# A helical minibinder on the strands of a DUF493 protein

The surface covered by the binder was a group of β-strands and their connecting loops, with part of a helix at one side. It belonged to a bacterial DUF493 domain-containing protein, and it mixed exposed hydrophobic side chains with lysines and open stretches of backbone.

The target sequence: MKSKTNKTVDLTGQRLELEYPCTWTYKIIGEDCTLLKEAIQTTCRPQEVQISLSKSSSKGKYHCLDATLTVDSEEMRLRIFEGLKASPAVKIIL

The starting 86-residue minibinder: GKKSKKEEELKELMKLIKENIQDQMEKALKKKKKSKKKKKKIAIQLPPQLENFEQFFAGSSSPEEIIPMLASLFERILFFIKKILQ

Here is the predicted structure of the unmutated complex.
């Protein structure tokens, strides 16, 4: 039997279950804070999201925004993650 | 030259990522300390790749090749940390 294709690094030997709904924070890194905010708001609609600047890189080229909202299910949490990851404004999502 | 600019941008981005990971780890440790519940000692250890990622990738990949790998790794680490904080 061939094990399933490994699509990502699995760092846990055991998945920890989140209890939903819960407050979740995404960290989104990119070069343009305005475009990052737009991507966050678009992806999280219709949910309200709190957005704050976390850090900027030492030369100011990159910025990390924290996007915090209540997620109602794992499906919602992963949908938002994938939506943010797919945005051209988002360089990295942590 | 051109690759020097790309290498500098990559180093800048990787440093920002590392700083964000370290901040989350510090917040997690602070919350555990504040709860004063020591029923089970849970130590959050950073994977070696996060502590010295340049050393782990120096002989095998260009900086541009390692960004997606590190982003995926950091994503999983942050998810694990956030679950512990919950």
């Amino acid at each position: 039997m061939k094990s399933k294709t490994n699509k990502t690094v699995d760092l846990t030997g055991q998945r920890l279950e989140l209890e939903y709904p819960c407050t979740w924070t995404y960290k989104i890194i990119g070069e343009d804070c305005t475009l990052l905010k737009e991507a966050i708001q678009t992806t999280c609609r219709p949910q309200e999201v709190q957005i704050s600047l976390s850090k900027s890189s030492s030369k100011g080229k990159y910025h990390c925004l924290d996007a915090t909202l209540t997620v109602d299910s794992e499906e919602m949490r992963l949908r938002i993650f994938e939506g943010l990851k797919a945005s051209p404004a988002v360089k990295i999502i942590l | 030259g051109k690759k020097s600019k790309k290498e500098e941008e990559l180093k800048e981005l990787m440093k920002l990522i590392k700083e964000n990971i370290q901040d989350q780890m510090e917040k997690a440790l602070k919350k555990k300390k504040k709860s004063k519940k020591k029923k089970k000692k849970i130590a959050i250890q950073l994977p070696p790749q996060l502590e010295n990622f340049e050393q782990f990738f120096a002989g095998s990949s260009s900086p541009e090749e390692i960004i997606p790998m590190l982003a995926s790794l950091f994503e999983r680490i942050l998810f694990f940390i956030k679950k512990i904080l919950q």

Binder helix 1 lay along the target's Lys55 to His63 segment, while helix 4 ran past target Leu94, Phe81 and Trp24 toward Leu18. Each trial mutated the template, meaning the best design up to that point, and was compared with it. All structures and binding effects here were estimated by computation, and only experiments could confirm them.

## The periphery of the interface

The first trial put valine in place of Glu54, a residue of binder helix 3 with no steady target contact. The predicted effect was negative, and the variant could not be placed confidently on the target. Contacts offered no explanation, although valine's poor fit to helices may have mattered.

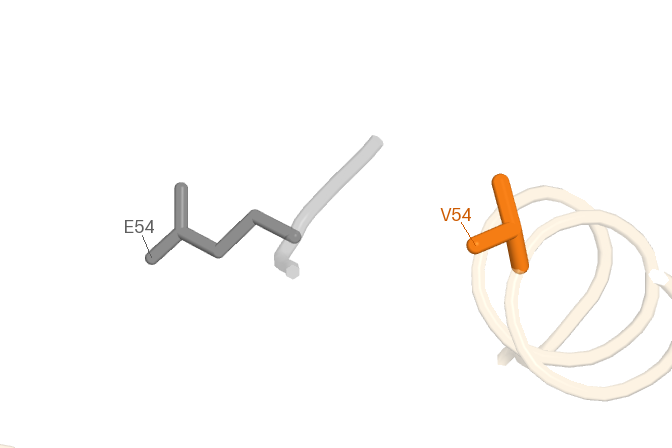
Valine in place of binder Glu54 in superimposed designs, with the old side chain gray and the new one orange; target residues, blue in these close-ups, are too distant to appear. The close-ups each come from a single predicted structure, whose polar contacts are dashed; some don't hold up in repeat predictions, and the text doesn't count them.

Next came glutamate in place of Gln86, the binder's terminal residue, which hydrogen-bonded to the backbone of target Glu19. This mutation had a negative predicted effect and left the binding arrangement uncertain. Glutamate lacks the amide's hydrogen-bond donor, and its charge may have been unwelcome beside an acidic target residue.

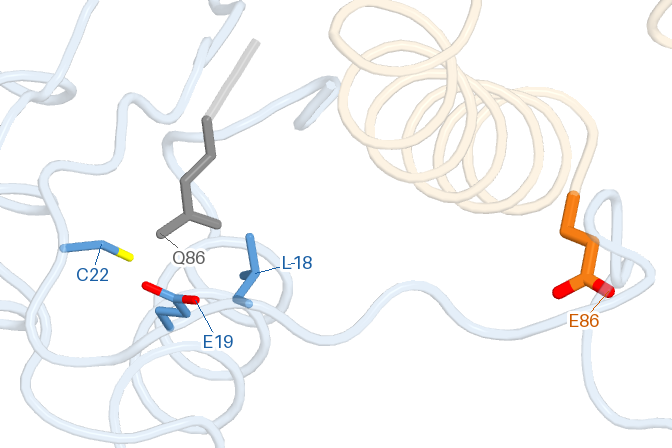
Glutamate in place of binder Gln86 in superimposed designs, near target Leu18, Glu19 and Cys22.

Tyrosine in place of Asp23 altered a helix 1 residue that formed a salt bridge with target Lys55. The predicted effect was again negative, with no reliable model of the complex. A neutral ring could not supply the same charge pairing, which probably contributed. The starting design remained the template.

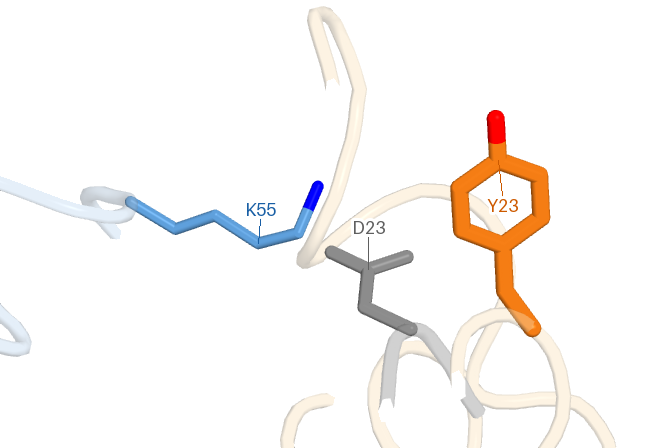
Tyrosine in place of binder Asp23 in superimposed designs, beside target Lys55.

## Helix 4 and the surface around target Leu94

The fourth trial introduced alanine in place of Phe74, a helix 4 residue without a steady target contact. The predicted effect was strongly positive, and the variant became the template. Ala74 only grazed target Leu94, but the binder shifted, bringing its Ile67 against target Ile92 and its Glu75 against Leu94, while its Leu16 left target His63. Removing the bulky ring probably let the helix settle more favorably.

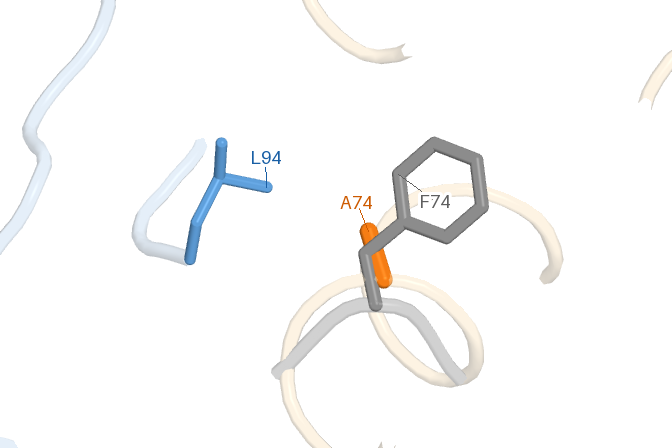
Alanine in place of binder Phe74 in superimposed designs, next to target Leu94.

Arginine in place of Glu75 reversed the charge of a binder side chain resting on target Phe81 and Leu94. With a positive predicted effect, it was carried forward. Arg75 kept that packing and added a hydrogen bond to the backbone of target Ile93. Further along, binder Lys82 reached target Cys22 and moved its backbone hydrogen bond from Thr25 to Thr23. A flexible, polar side chain without negative charge seemed to suit this mix of hydrophobic surface and exposed backbone.

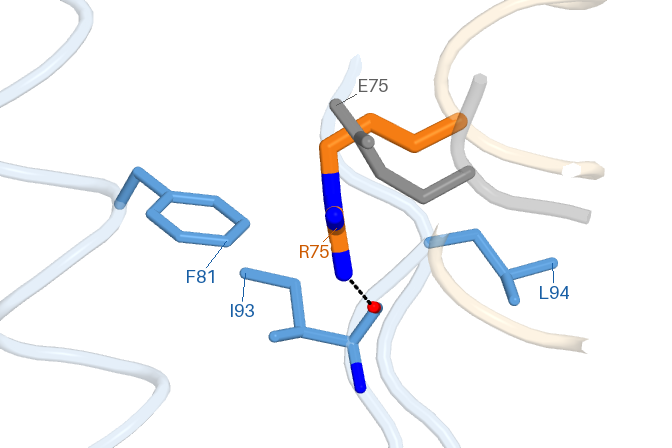
Arginine in place of binder Glu75, with target Phe81, Ile93 and Leu94.

Tyrosine in place of Phe80 added a hydroxyl to a helix 4 ring that by then made no steady target contact. The predicted effect was neutral, so the template stood. Tyr80 packed on target Leu16, but this contact apparently added little.

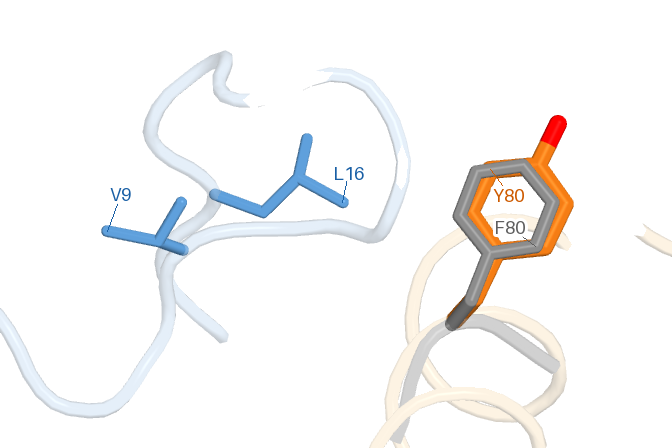
Tyrosine in place of binder Phe80, near target Val9 and Leu16.

The seventh trial placed tryptophan in place of Arg75, the binder residue that packed on target Phe81 and Leu94 and bonded to the Ile93 backbone. Here the predicted effect was strongly negative. The packing survived, but the hydrogen bond did not. Binder Lys82 also returned from target Cys22 and Thr23 to Thr25, and binder Gln86 left target Leu18. The large, rigid indole may have disturbed the seating of the helix.

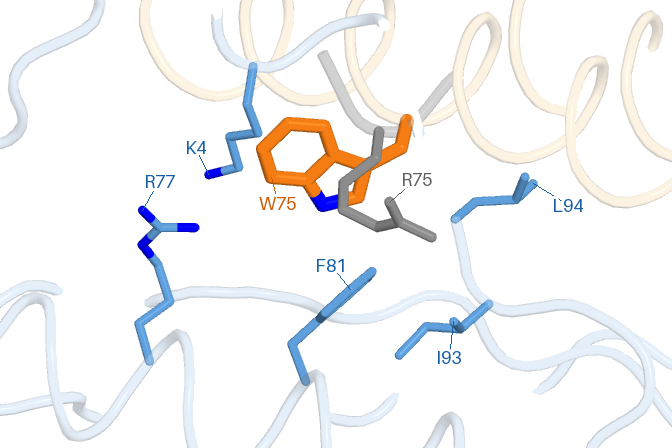
Tryptophan in place of binder Arg75, among target Arg77, Phe81, Ile93 and Leu94.

Tyrosine in place of Ile77 enlarged a helix 4 residue that had no lasting hold on the target in the template. The predicted effect was negligible, and the mutation was not kept. Tyr77 found no steady partner either, although binder Phe80 now touched target Leu16.

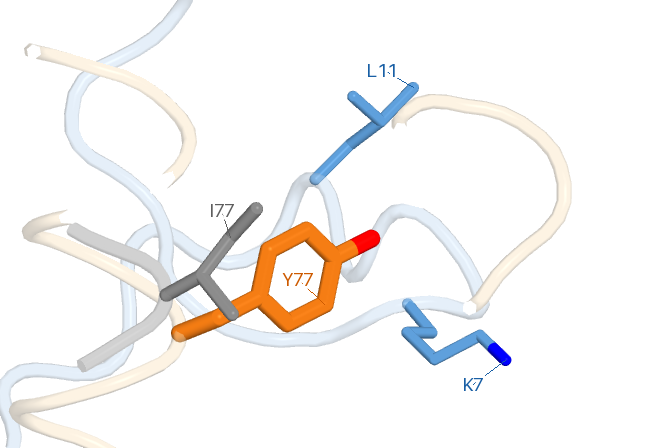
Tyrosine in place of binder Ile77, near target Lys7 and Leu11.

In binder helix 2, isoleucine in place of Gln45 changed another residue without a steady target contact. This too was neutral in the prediction and was set aside. Ile45 stayed clear of the target, so its added hydrophobicity presumably had nothing to act on there.

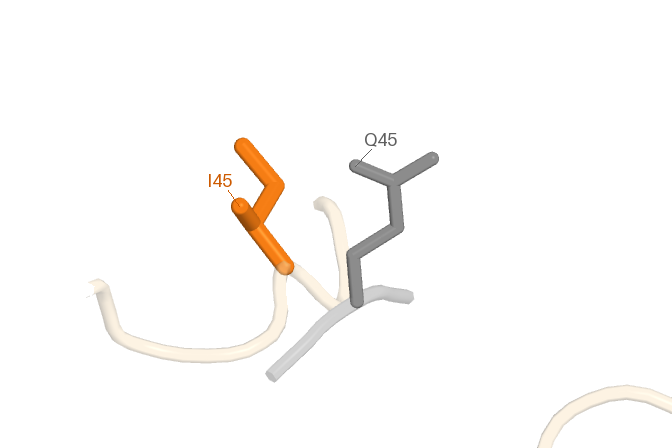
Isoleucine in place of binder Gln45 in superimposed designs, with no target residue near enough to draw.

Valine in place of Arg75 shortened the binder side chain that reached target Phe81, Leu94 and the Ile93 backbone. A negative predicted effect followed. Val75 retained the packing without the hydrogen bond, and binder Leu16, Asn20 and Lys82 lost touch with target Ser56, Cys64 and Cys22, respectively. A short, branched, nonpolar residue was probably a poorer match for both the site and the helix.

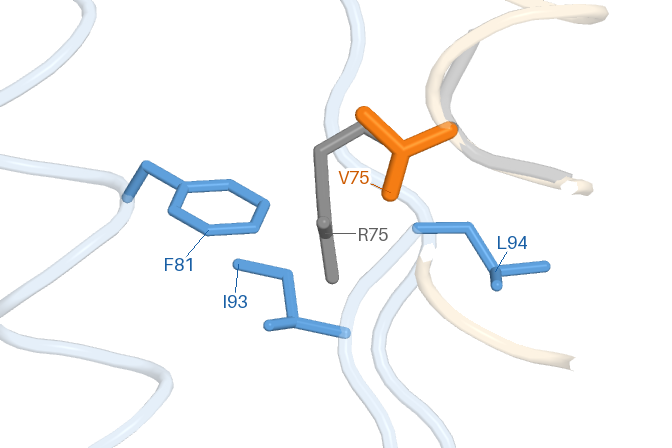
Valine in place of binder Arg75, with target Phe81, Ile93 and Leu94.

Histidine in place of Arg75 presented a small polar ring to the same target residues. The predicted effect was neutral, and arginine stayed. His75 packed on Phe81 and Leu94 without bonding to Ile93, while binder Pro47, Ala74 and Lys83 gained contacts with target Leu11, Leu94 and Leu16, respectively. The hydrogen bond was therefore not indispensable. Across the series, the site appeared to prefer polar, nonacidic side chains to either of the hydrophobic ones tried.

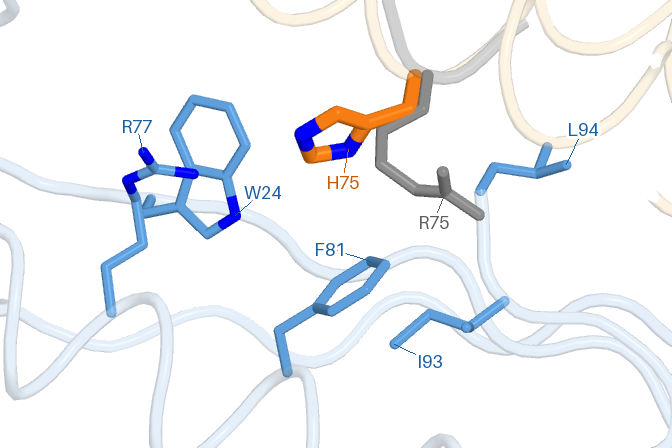
Histidine in place of binder Arg75, among target Trp24, Arg77, Phe81, Ile93 and Leu94.

## Helices 1 and 4 across the strands

The twelfth trial combined glutamine in place of Leu16, phenylalanine in place of both Leu73 and Arg76, and serine in place of Phe79. Binder Leu16 had rested on target Ile29, Tyr62 and Lys55 to Ser57, and Phe79 on target Leu16, Leu18, Trp24 and Arg77. Arg76 had only brushed target Leu11, and Leu73 had no steady partner.

Together they had a strongly negative predicted effect, and no confident arrangement emerged. Replacing well-packed hydrophobic residues on both helices with polar ones was a plausible cause, but no mutation was tested alone.

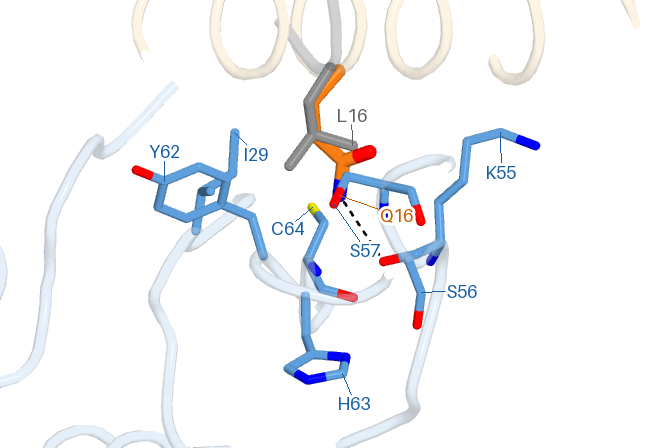
Glutamine in place of binder Leu16, with target Ile29, Lys55 to Ser57 and Tyr62 to Cys64.

Another combination brought asparagine in place of Glu9, aspartate in place of Pro68, methionine in place of Leu70 and arginine in place of Leu78. Binder Glu9 had formed a salt bridge with target Lys61, and Leu78 had packed on target Leu94. The other two lacked steady contacts.

The predicted effect was positive, and all four entered the template. Arg78 hydrogen-bonded to the backbones of target Thr25 and Leu94 and lay against Lys27. Asn9 packed on target Lys61, Asp68 skimmed Ile92, and Met70 made no steady contact. Binder Leu13 moved from target Ile92 to Ile29, and binder Asn20 lost its hydrogen bond to Lys27 while gaining packing on Leu94. Arginine's reach between strands was an attractive explanation, though the credit could not be divided among the mutations.

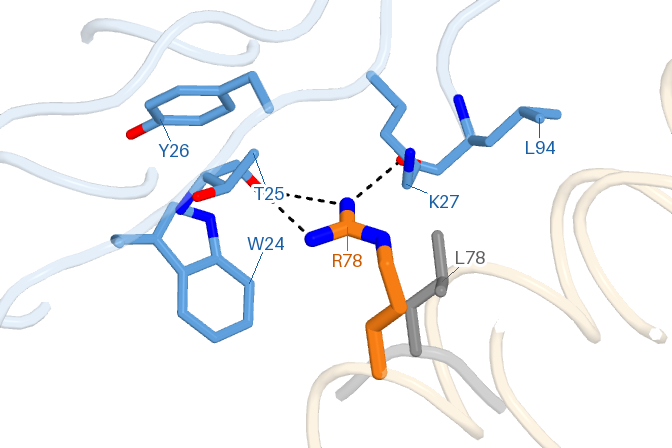
Arginine in place of binder Leu78, with target Trp24 to Lys27 and Leu94.

## The tip of helix 4

Proline in place of Lys82 altered a binder residue that lay across target Leu18, Cys22 and Trp24 and bonded to the Thr23 backbone. Its predicted effect was strongly negative, and it was discarded. Pro82 held no steady contact, and binder Phe79 lost target Thr8 and Arg77. Proline lacks both lysine's reach and the backbone NH that sustains a helix, so it probably harmed contacts and local shape together.

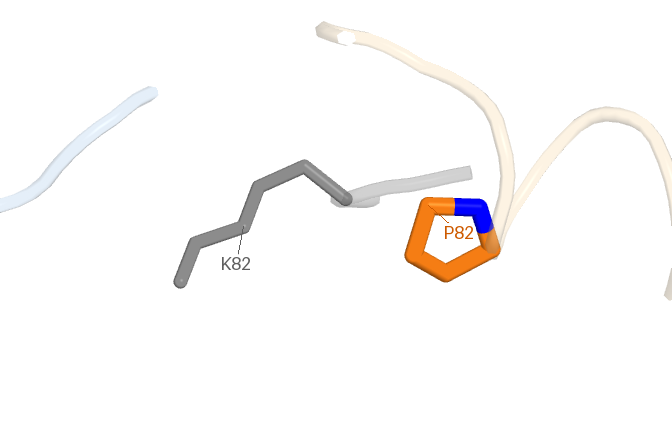
Proline in place of binder Lys82 in superimposed designs, with no target residue in drawing range.

Asparagine in place of Ile84 changed a nearby binder residue that did not steadily touch the target. The predicted effect was negative, leaving the template unchanged. Asn84 made no contact either, yet binder Ala74, Phe79 and Gln86 parted from target Leu94, Thr8 and Leu18, respectively. The cause was presumably indirect, perhaps poorer packing within the binder or a less stable helix.

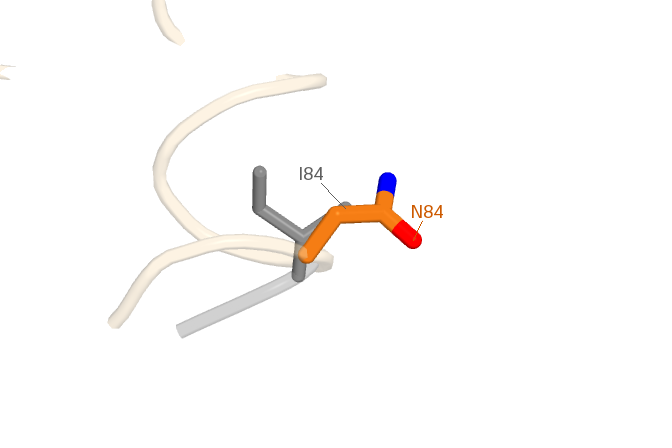
Asparagine in place of binder Ile84, with no target residue close enough to show.

## The patch around target Ile29 and Ile92

The sixteenth trial joined phenylalanine in place of Glu8, glutamine in place of Leu13, threonine in place of Pro47 and phenylalanine in place of Ala71. Binder Leu13 had packed on target Ile29, Tyr62 and Lys91, and Ala71 on target Ile92. Glu8 had lightly touched target Lys59, while Pro47, in a loop, had no steady partner.

For this set the predicted effect was strongly negative, and the binder's placement became uncertain. Lost hydrophobic packing at position 13 or crowding at 71 could have been responsible, but neither was isolated.

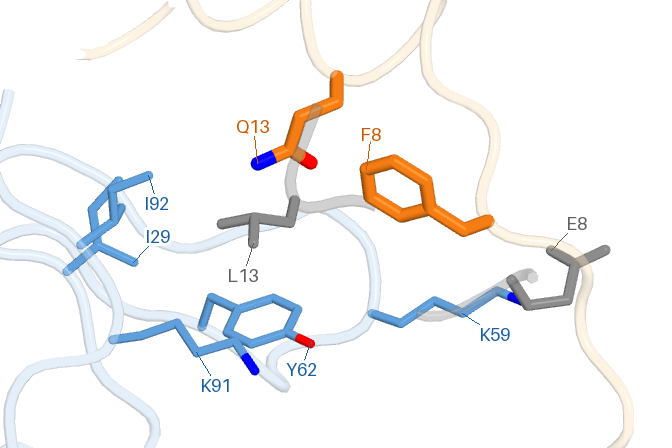
Glutamine in place of binder Leu13 and phenylalanine in place of Glu8 in superimposed designs, near target Ile29, Lys59, Tyr62, Lys91 and Ile92.

Serine in place of Ile17 shrank a helix 1 side chain that packed on target Leu94. The mutation produced a large negative predicted effect and was dropped. Ser17 still touched Leu94, but neighboring contacts rearranged: binder Leu13 slid from target Ile29 to Ile92, Asn20 left target Leu94, and Glu12 lost its bond to the target's Gly60 backbone. Isoleucine's hydrophobic bulk had probably filled a space that serine could not.

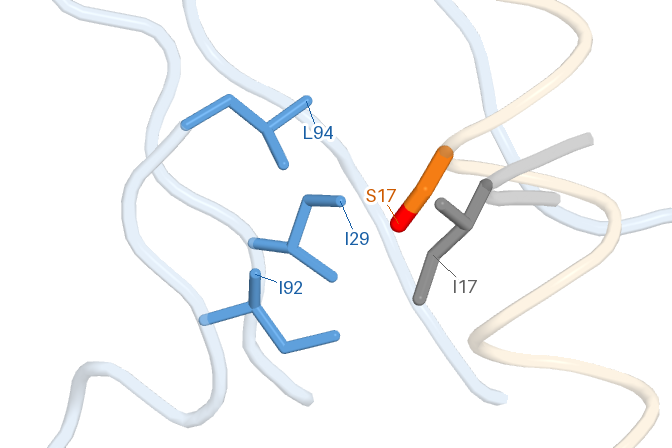
Serine in place of binder Ile17, with target Ile29, Ile92 and Leu94.

Serine in place of Asp68 removed a charge from a helix 4 residue in faint contact with target Ile92. The predicted effect was neutral, and aspartate was retained. Ser68 touched Ile92 just as lightly, suggesting that the charge mattered little.

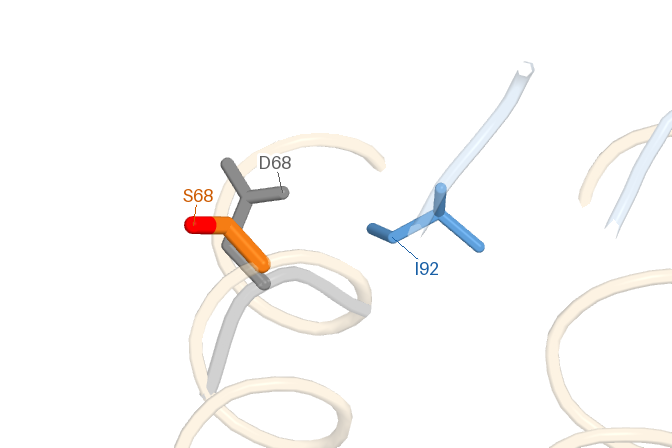
Serine in place of binder Asp68, beside target Ile92.

## The interface as a whole

The best design came from the thirteenth trial and carried Asn9, Asp68, Met70, Ala74, Arg75 and Arg78. Its interface was modelled with confidence, and its predicted binding was far better than that of the starting design.

Its sequence: GKKSKKEENLKELMKLIKENIQDQMEKALKKKKKSKKKKKKIAIQLPPQLENFEQFFAGSSSPEEIIDMMASLARRIRFFIKKILQ

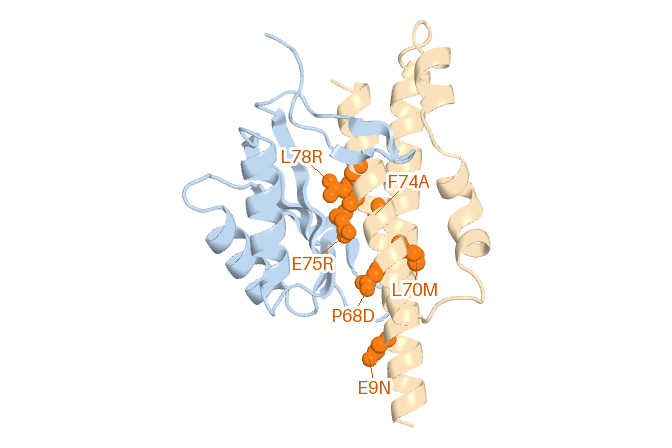
The whole final complex, with the target pale blue, the binder pale orange and the side chains that differ from the start shown as orange spheres.

On binder helix 1, the predictions favored a bulky hydrophobic residue at 17 against target Leu94. They were also consistent with keeping Leu13 and Leu16 over target Ile29 and Tyr62, although these were changed only in combinations. Acidic residues flanked this patch: Asp23 paired with target Lys55, and Glu12, never mutated, hydrogen-bonded to the target loop from Ser57 to Lys61.

On helix 4, the predictions favored a small residue at 74, arginine or histidine at 75, and a long lysine at 82 reaching the target's Thr23 backbone. Ile84 appeared to support the helix, and a neutral amide was preferred to an acid at 86. Evidence for Ala71, for Arg78 bridging target backbones and for Phe79 against target Trp24 came only from contacts and grouped mutations.

The predictions argued against phenylalanine at 74, against tryptophan, valine or glutamate at 75, and against proline at 82, while extra hydrophobic bulk at the margins brought no gain. Overall, they favored closely seated helices that covered the target's hydrophobic patches and met its exposed backbone with long polar side chains.